Student: The target is a DUF3806 domain-containing protein from Micrococcaceae.

Target sequence: MSGEPADFSRHNPGTGTPRDYAIFFTREPAANAAAVEKELDAHLGQCSSLRQWTAARGATLADVASGVEVLEGLLTGPDRNGPAPWRLRVETGLFIGTVLVRNLPVARWRLLPNGYPVVHLAENTDLDVIALARTRLETGAPDLRTVLPYAESLTPAP

Starting binder: SPNLNPYLPPGDEPYEEELMKKVIKMIDDGEFDDLKKGEEAERILTVKNKDGEERTFRAIIEPLN

Predicted structure:
Amino acid sequence: MSGEPADFSRHNPGTGTPRDYAIFFTREPAANAAAVEKELDAHLGQCSSLRQWTAARGATLADVASGVEVLEGLLTGPDRNGPAPWRLRVETGLFIGTVLVRNLPVARWRLLPNGYPVVHLAENTDLDVIALARTRLETGAPDLRTVLPYAESLTPAP
Amino acid sequence: SPNLNPYLPPGDEPYEEELMKKVIKMIDDGEFDDLKKGEEAERILTVKNKDGEERTFRAIIEPLN
Repeated sequence: MSGEPADFSRHNPGTGTPRDYAIFFTREPAANAAAVEKELDAHLGQCSSLRQWTAARGATLADVASGVEVLEGLLTGPDRNGPAPWRLRVETGLFIGTVLVRNLPVARWRLLPNGYPVVHLAENTDLDVIALARTRLETGAPDLRTVLPYAESLTPAP
Repeated sequence: SPNLNPYLPPGDEPYEEELMKKVIKMIDDGEFDDLKKGEEAERILTVKNKDGEERTFRAIIEPLN
């Protein structure tokens, strides 16, 4: 019991389970679709916080399958740094998406109407790489190394 | 106060503080109290960085519990 007056204010969240929120910000889209796609690819692929995190651990993430192997190895290590911050979780997903877009010819980023990015693999097939990465970080599965082969299996045959 | 997990695109870091102030106020005002897990809300927010430059963002808010 703290006894502070603020503990009893109407802004005090002490009457119930505190809610966690995910908040995703995007800029308004540009009018030129081709320019937007190129800028979107570059913007989503920056993953600055993730790359700084891996660089602090002696690694550089290549935008290929071997980079995913490096990342998986780092994510499997000790959790002494505590739970990954939300930004790291999102950028893990964006990095996986970048690997897909740059290594599968048909894969491209697609923004859902609300601005949320997914990887478009086929006419009716989108991969939610952010949710996939979140699940990997929270539960240990799926192994991120399996994502590129899985995504390839969802693309149509040439 | 609620646990918040913002993602902001790289390069827009100078706007994060003002964006989060607005979202926290919306939460405190109860704007998302009826939002259920698996649902999301959208808001359009215009904010300034410390240099007075304005930028408009689309915010997607989702309860995680």

Tutor: Every structure and effect on binding here is a model's prediction, not a measurement.

Student: How would the binder fare with P2Y, P6V, P10N and R58L?

Tutor: Likely worse than the starting sequence, which stays the parent. Neither has a reliable pose, so contacts cannot explain the drop.

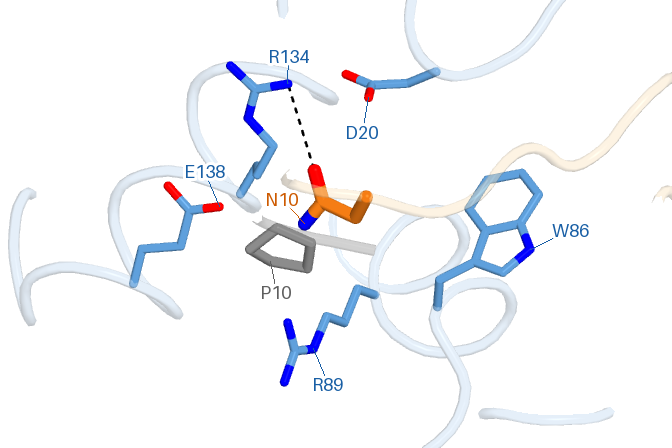
P10N near target Asp20, Trp86 and Arg89, with old side chains gray, new ones orange and target residues blue. In every panel, a dashed line is a polar contact in that particular model; only those that persist from model to model count as bonds in the text.

Student: Does it attach better after Y7F and P63A?

Tutor: Yes, predicted binding improves, and this becomes the parent sequence. A credible pose emerges: binder Phe7, now without tyrosine's hydroxyl, lies against target Phe24 and makes backbone hydrogen bonds with Ile23 and Phe25. Binder Ala63 touches target Tyr21. Removing proline may suit that strand, but neither mutation is isolated.

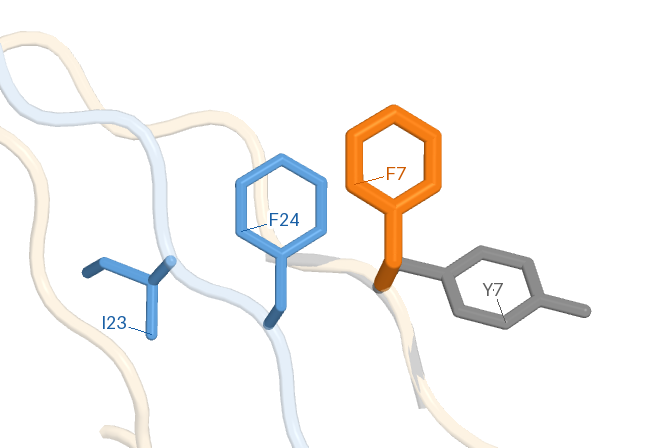
Y7F beside target Ile23 and Phe24.

Student: Would I regret ordering N3R, F7W, E18Y and F57Y?

Tutor: Probably; predicted binding worsens and the pose becomes uncertain. In the parent, binder Asn3 hydrogen-bonds to target Asp20, Phe7 pairs with the target's strand, and Phe57 rests on target Arg27. Binder Glu18 has no stable contact. Larger side chains may fit poorly.

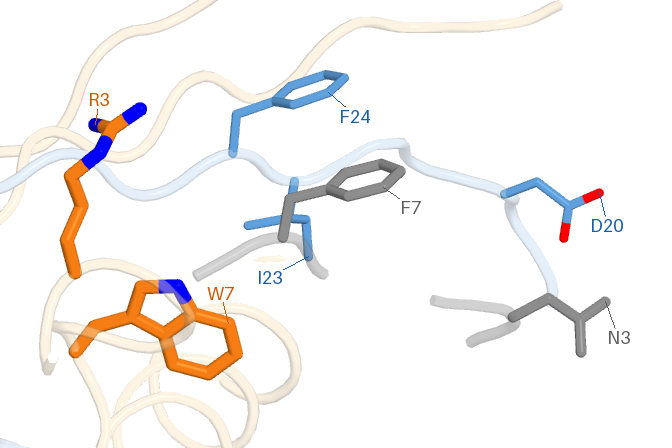
F7W and N3R with target Asp20, Ile23 and Phe24.

Student: Do L45I and F57Q make a weaker binder?

Tutor: About equivalent in the prediction, so the parent stays. The binder docks differently: its residue 57 trades target Arg27 for Arg19 and Tyr21, and residue 45 loses a faint contact with Phe25. That says little about what the earlier pose tolerates.

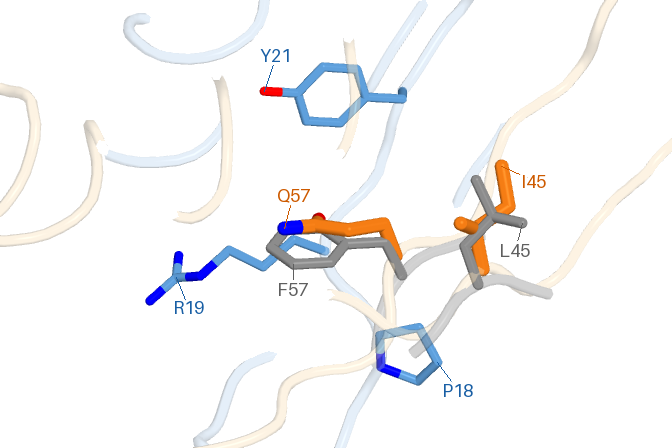
F57Q and L45I with target Pro18, Arg19 and Tyr21.

Student: Would P6V and E42L help or hurt?

Tutor: They are predicted to help greatly, and both carry forward. Binder Glu42 had no lasting contact, whereas Leu42 nestles against target Val90, Leu94 and Pro117, a greasy patch that plausibly prefers leucine to a charge. Binder Val6 sits on target Phe25, which proline only grazed. The pose shifts, and binder Asn5 gains backbone pairing with target Tyr21. The two mutations share the credit.

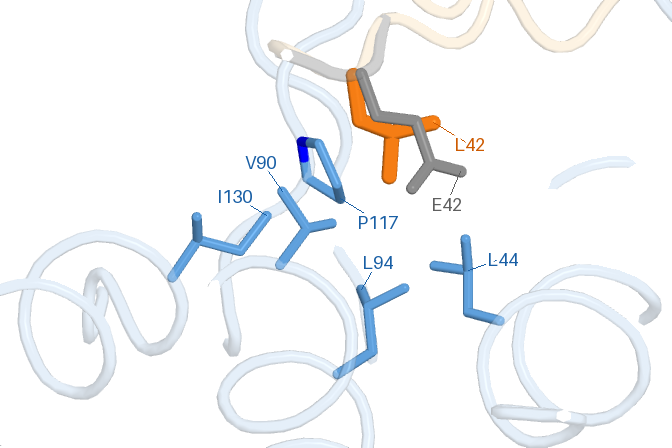
E42L among target Val90, Leu94 and Pro117.

Student: How would D33N, E39F, L45Y and E62H compare with that parent?

Tutor: Likely far worse, with no dependable pose. Binder Glu39 had a salt bridge to target Arg134, which phenylalanine cannot make, though it also sat near the like-charged Glu138. Binder Asp33 and Glu62 bonded through backbone to target Arg19 and Ala22, while Leu45 made only glancing contacts. The lost bridge is one possible cause.

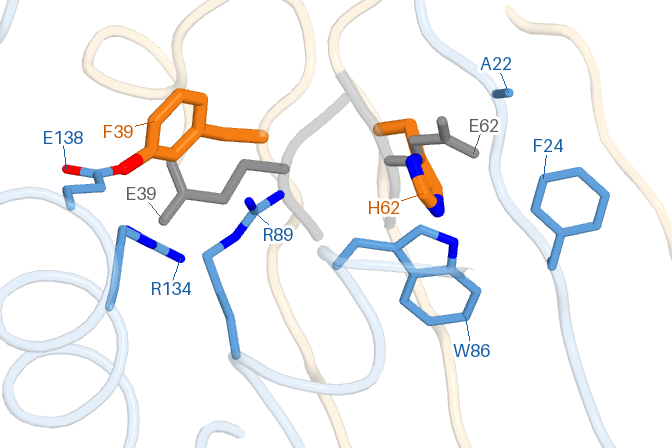
E62H and E39F with target Ala22, Phe24, Arg89 and Arg134.

Student: Is attachment better after F7W and L45Q?

Tutor: No, it is predicted to be much poorer. In a different pose, binder Trp7 leaves the pairing with target Ile23 and Phe25 for Tyr21, Trp86, Arg87 and Val90, and Gln45 holds no contact. Both mutants with Trp7 decline, hinting that it is too bulky, though it never appears alone.

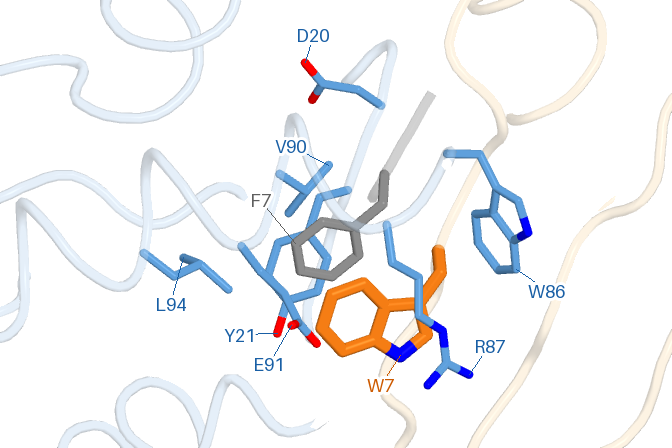
F7W near target Tyr21, Trp86, Arg87 and Val90.

Student: Are E17D, M26Q, I60T and E62Q an order I'd regret?

Tutor: No, predicted binding improves, making this the parent sequence. Binder Met26 only brushed target Asn114; the amide of Gln26 hydrogen-bonds to that residue's backbone. Binder Thr60 and Gln62 preserve backbone bonds to target Phe24 and Ala22, and residue 17 remains uninvolved. The new bond may help offset lost contacts from binder Asn3 to target Asp20 and binder Glu40 to target Trp86, but its effect is not isolated.

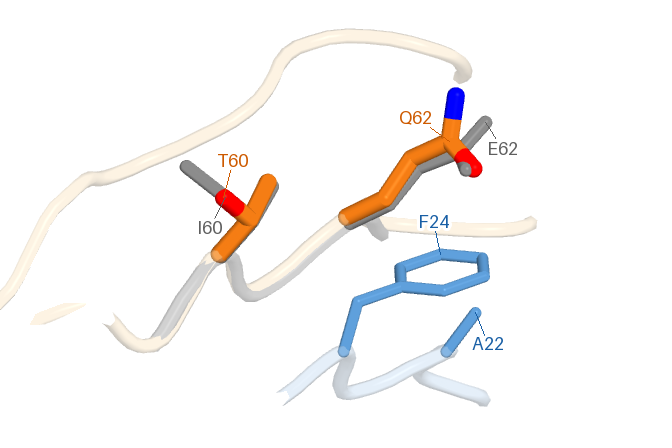
E62Q and I60T beside target Ala22 and Phe24.

Student: Do L8E and R58S weaken binding?

Tutor: Yes, in the prediction, so the parent stays. Binder Glu8 only skims target Phe25, where leucine gave hydrophobic contact. Binder Ser58 keeps the backbone bond to target Thr26 and hydrogen-bonds to His43, but gives up arginine's salt bridge with Glu28. As the pose shifts, binder Leu4 leaves target Tyr21 and Ile23, and new contacts elsewhere apparently fail to compensate.

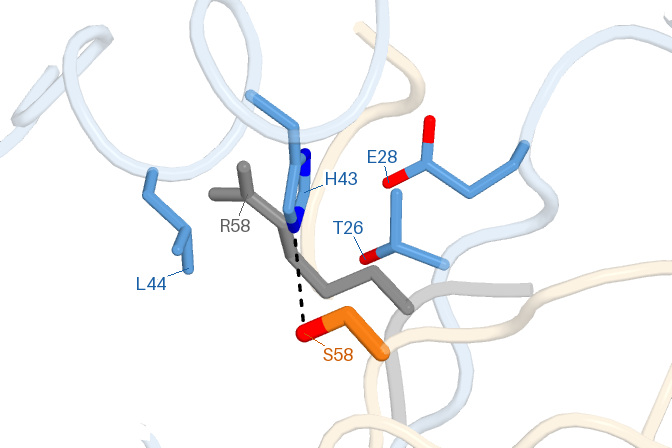
R58S with target Thr26, Glu28 and His43.

Student: Do D34F and F57A help or hurt?

Tutor: They are expected to hurt badly. Binder Phe34 loses aspartate's salt bridge and backbone bond to target Arg134. Binder Ala57 lacks the ring that covered target Phe25 and Arg27, and just grazes Thr26. The pose slips, also separating binder Val6 from target Phe25. Either mutation could be responsible.

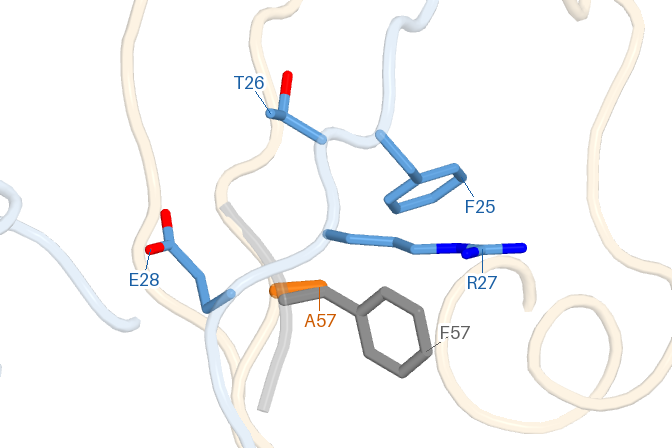
F57A with target Phe25, Thr26 and Arg27.

Student: How would a mutant with N5M and D12Q fare?

Tutor: Likely much worse, and it docks differently. Binder Met5 touches target Ala22 and Phe24 but lacks Asn5's backbone bonds to Tyr21 and Ile23. Neutral Gln12 loses the binder's salt bridge with target Arg27 and ends up by Tyr21. That charge pair may help keep the strands aligned.

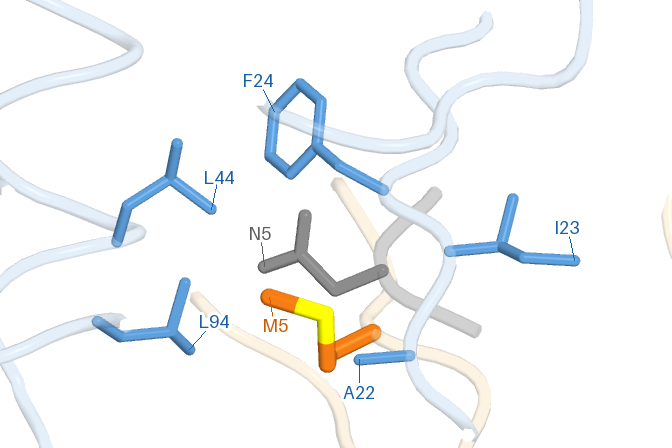
N5M near target Ala22, Ile23 and Phe24.

Student: Does it attach better with N3R, L8V, L19F and I61L?

Tutor: No, predicted binding falls sharply, and no pose is trustworthy. Binder Asn3 paired with target Tyr21, Leu8 and Leu19 met Phe25, and Ile61 met Tyr21 and Ile23. Three swaps stay hydrophobic, so shape may matter, although Arg3 could also be at fault.

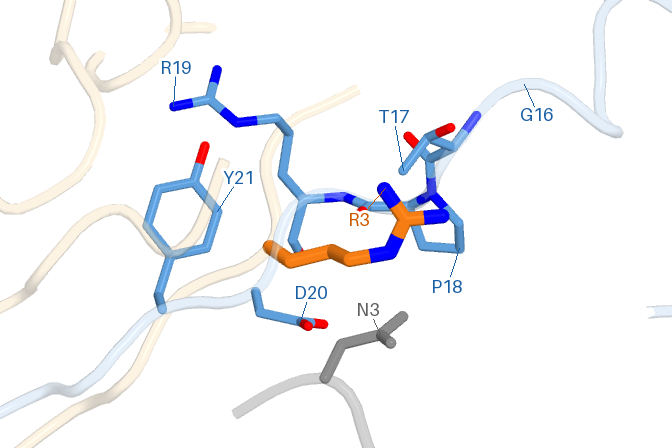
N3R near target Arg19, Asp20 and Tyr21.

Student: Would I regret F32Y, L35I, E39I and R55K?

Tutor: Probably; modelled binding is far worse, without a convincing pose. Isoleucine cannot replace binder Glu39's salt bridges to target Arg89 and Arg134. The other swaps are milder: binder Phe32 lay against target Tyr21, Leu35 bonded through backbone to Arg19, and Arg55 sat beside the like-charged Arg27. Both mutants lacking Glu39 decline, suggesting its charge matters.

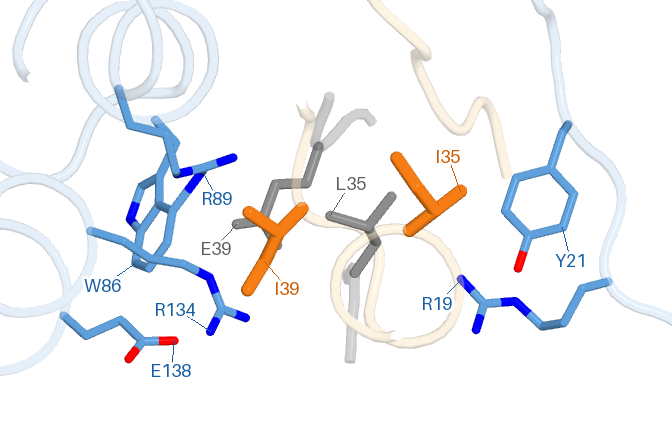
E39I and L35I with target Arg19, Arg89 and Arg134.

Student: Is the binder weaker with N3I and L64F?

Tutor: Yes, much weaker by prediction, with its placement unresolved. Binder Asn3 and Leu64 made backbone bonds to target Tyr21 and Asp20 respectively, and Leu64 also fitted against Asp20, Tyr21 and Ala22. Either swap might disturb this end of the pairing.

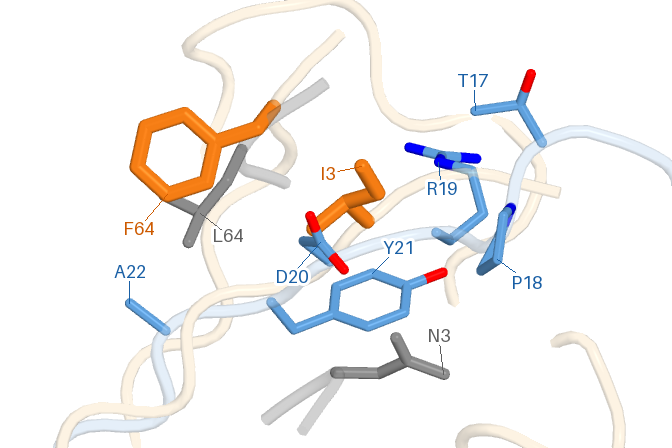
N3I and L64F with target Asp20, Tyr21 and Ala22.

Student: Would V6I, L19M, I27M and R43K help or hurt?

Tutor: They likely hurt a great deal. In a different pose, binder residues 6 and 19 leave target Phe25, with Ile6 pairing with Ala22 instead. Binder residue 27 moves from target Tyr21 to Phe24, and Lys43 loses arginine's contacts with target Asn114, Gly115 and Tyr116. The contacts do not reveal why such conservative swaps rearrange so much.

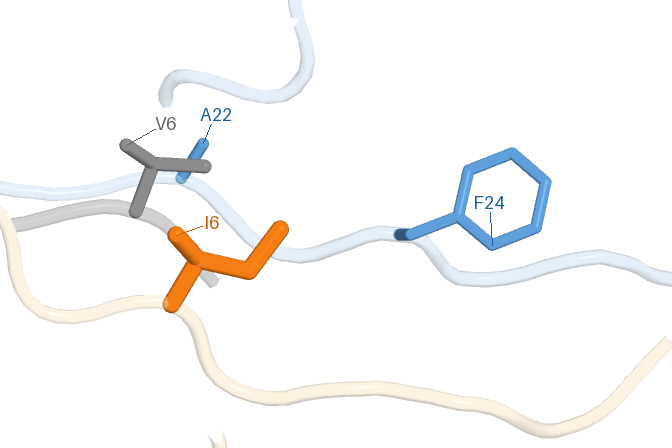
V6I beside target Ala22 and Phe24.

Student: How would F7V, D12Y, Q26H and L45N fare?

Tutor: Likely far worse, with no reliable pose. They replace the binder's ring against target Phe24, its charge partner for Arg27, its amide bonded to Asn114, and the lightly engaged Leu45. Several losses may add up.

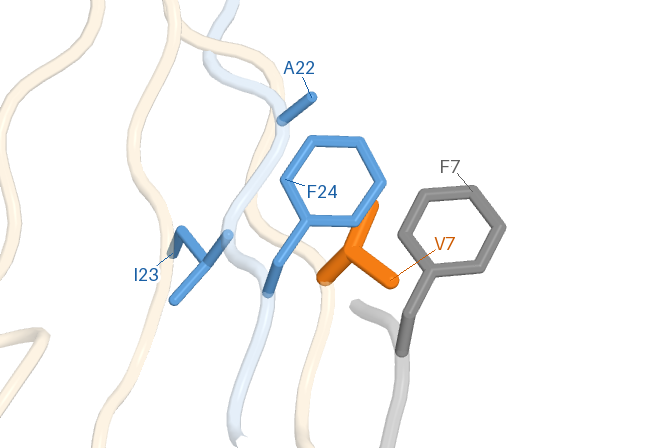
F7V with target Ala22, Ile23 and Phe24.

Student: Which design comes out best?

Tutor: The one carrying P6V, Y7F, E17D, M26Q, E42L, I60T, E62Q and P63A. It has a confidently modelled interface and is predicted to bind far better than the start.

Final sequence: SPNLNVFLPPGDEPYEDELMKKVIKQIDDGEFDDLKKGEEALRILTVKNKDGEERTFRATIQALN

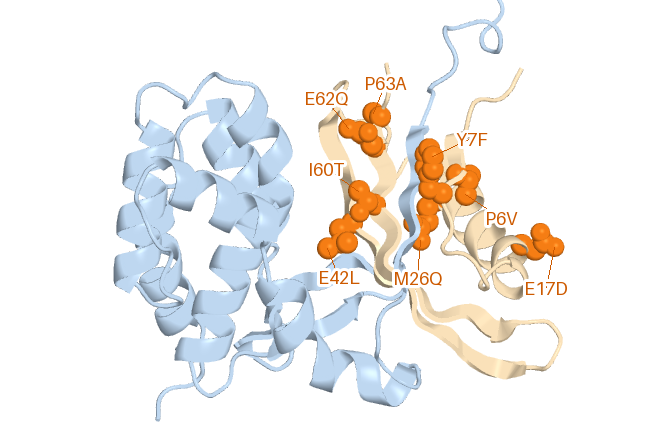
The final complex, with the target pale blue, the binder pale orange and side chains changed from the start as orange spheres.

Student: What does this target want from a binder?

Tutor: The predictions favor two binder strands flanking the target's stretch from Asp20 to Glu28, with backbone bonds from binder residues 3, 5 and 7 on one side and 56, 58, 60, 62 and 64 on the other.

They favor hydrophobic cover for target Tyr21, Ile23 and Phe25, including binder Val6, Leu8, Leu19, Phe57 and Ile61. Binder Phe7 suits target Phe24, and Leu42 suits the patch at Val90, Leu94 and Pro117.

Around that core, they favor complementary polar groups: binder Asp12 for target Arg27, Asp34 and Glu39 for Arg134, Glu39 also for Arg89, Arg58 for Glu28, and Gln26 for the Asn114 backbone.

They disfavor removing those charges, putting tryptophan at binder position 7, replacing Asn3, or reshaping the hydrophobic core. Since every mutant combines mutations, each single-position preference remains an inference.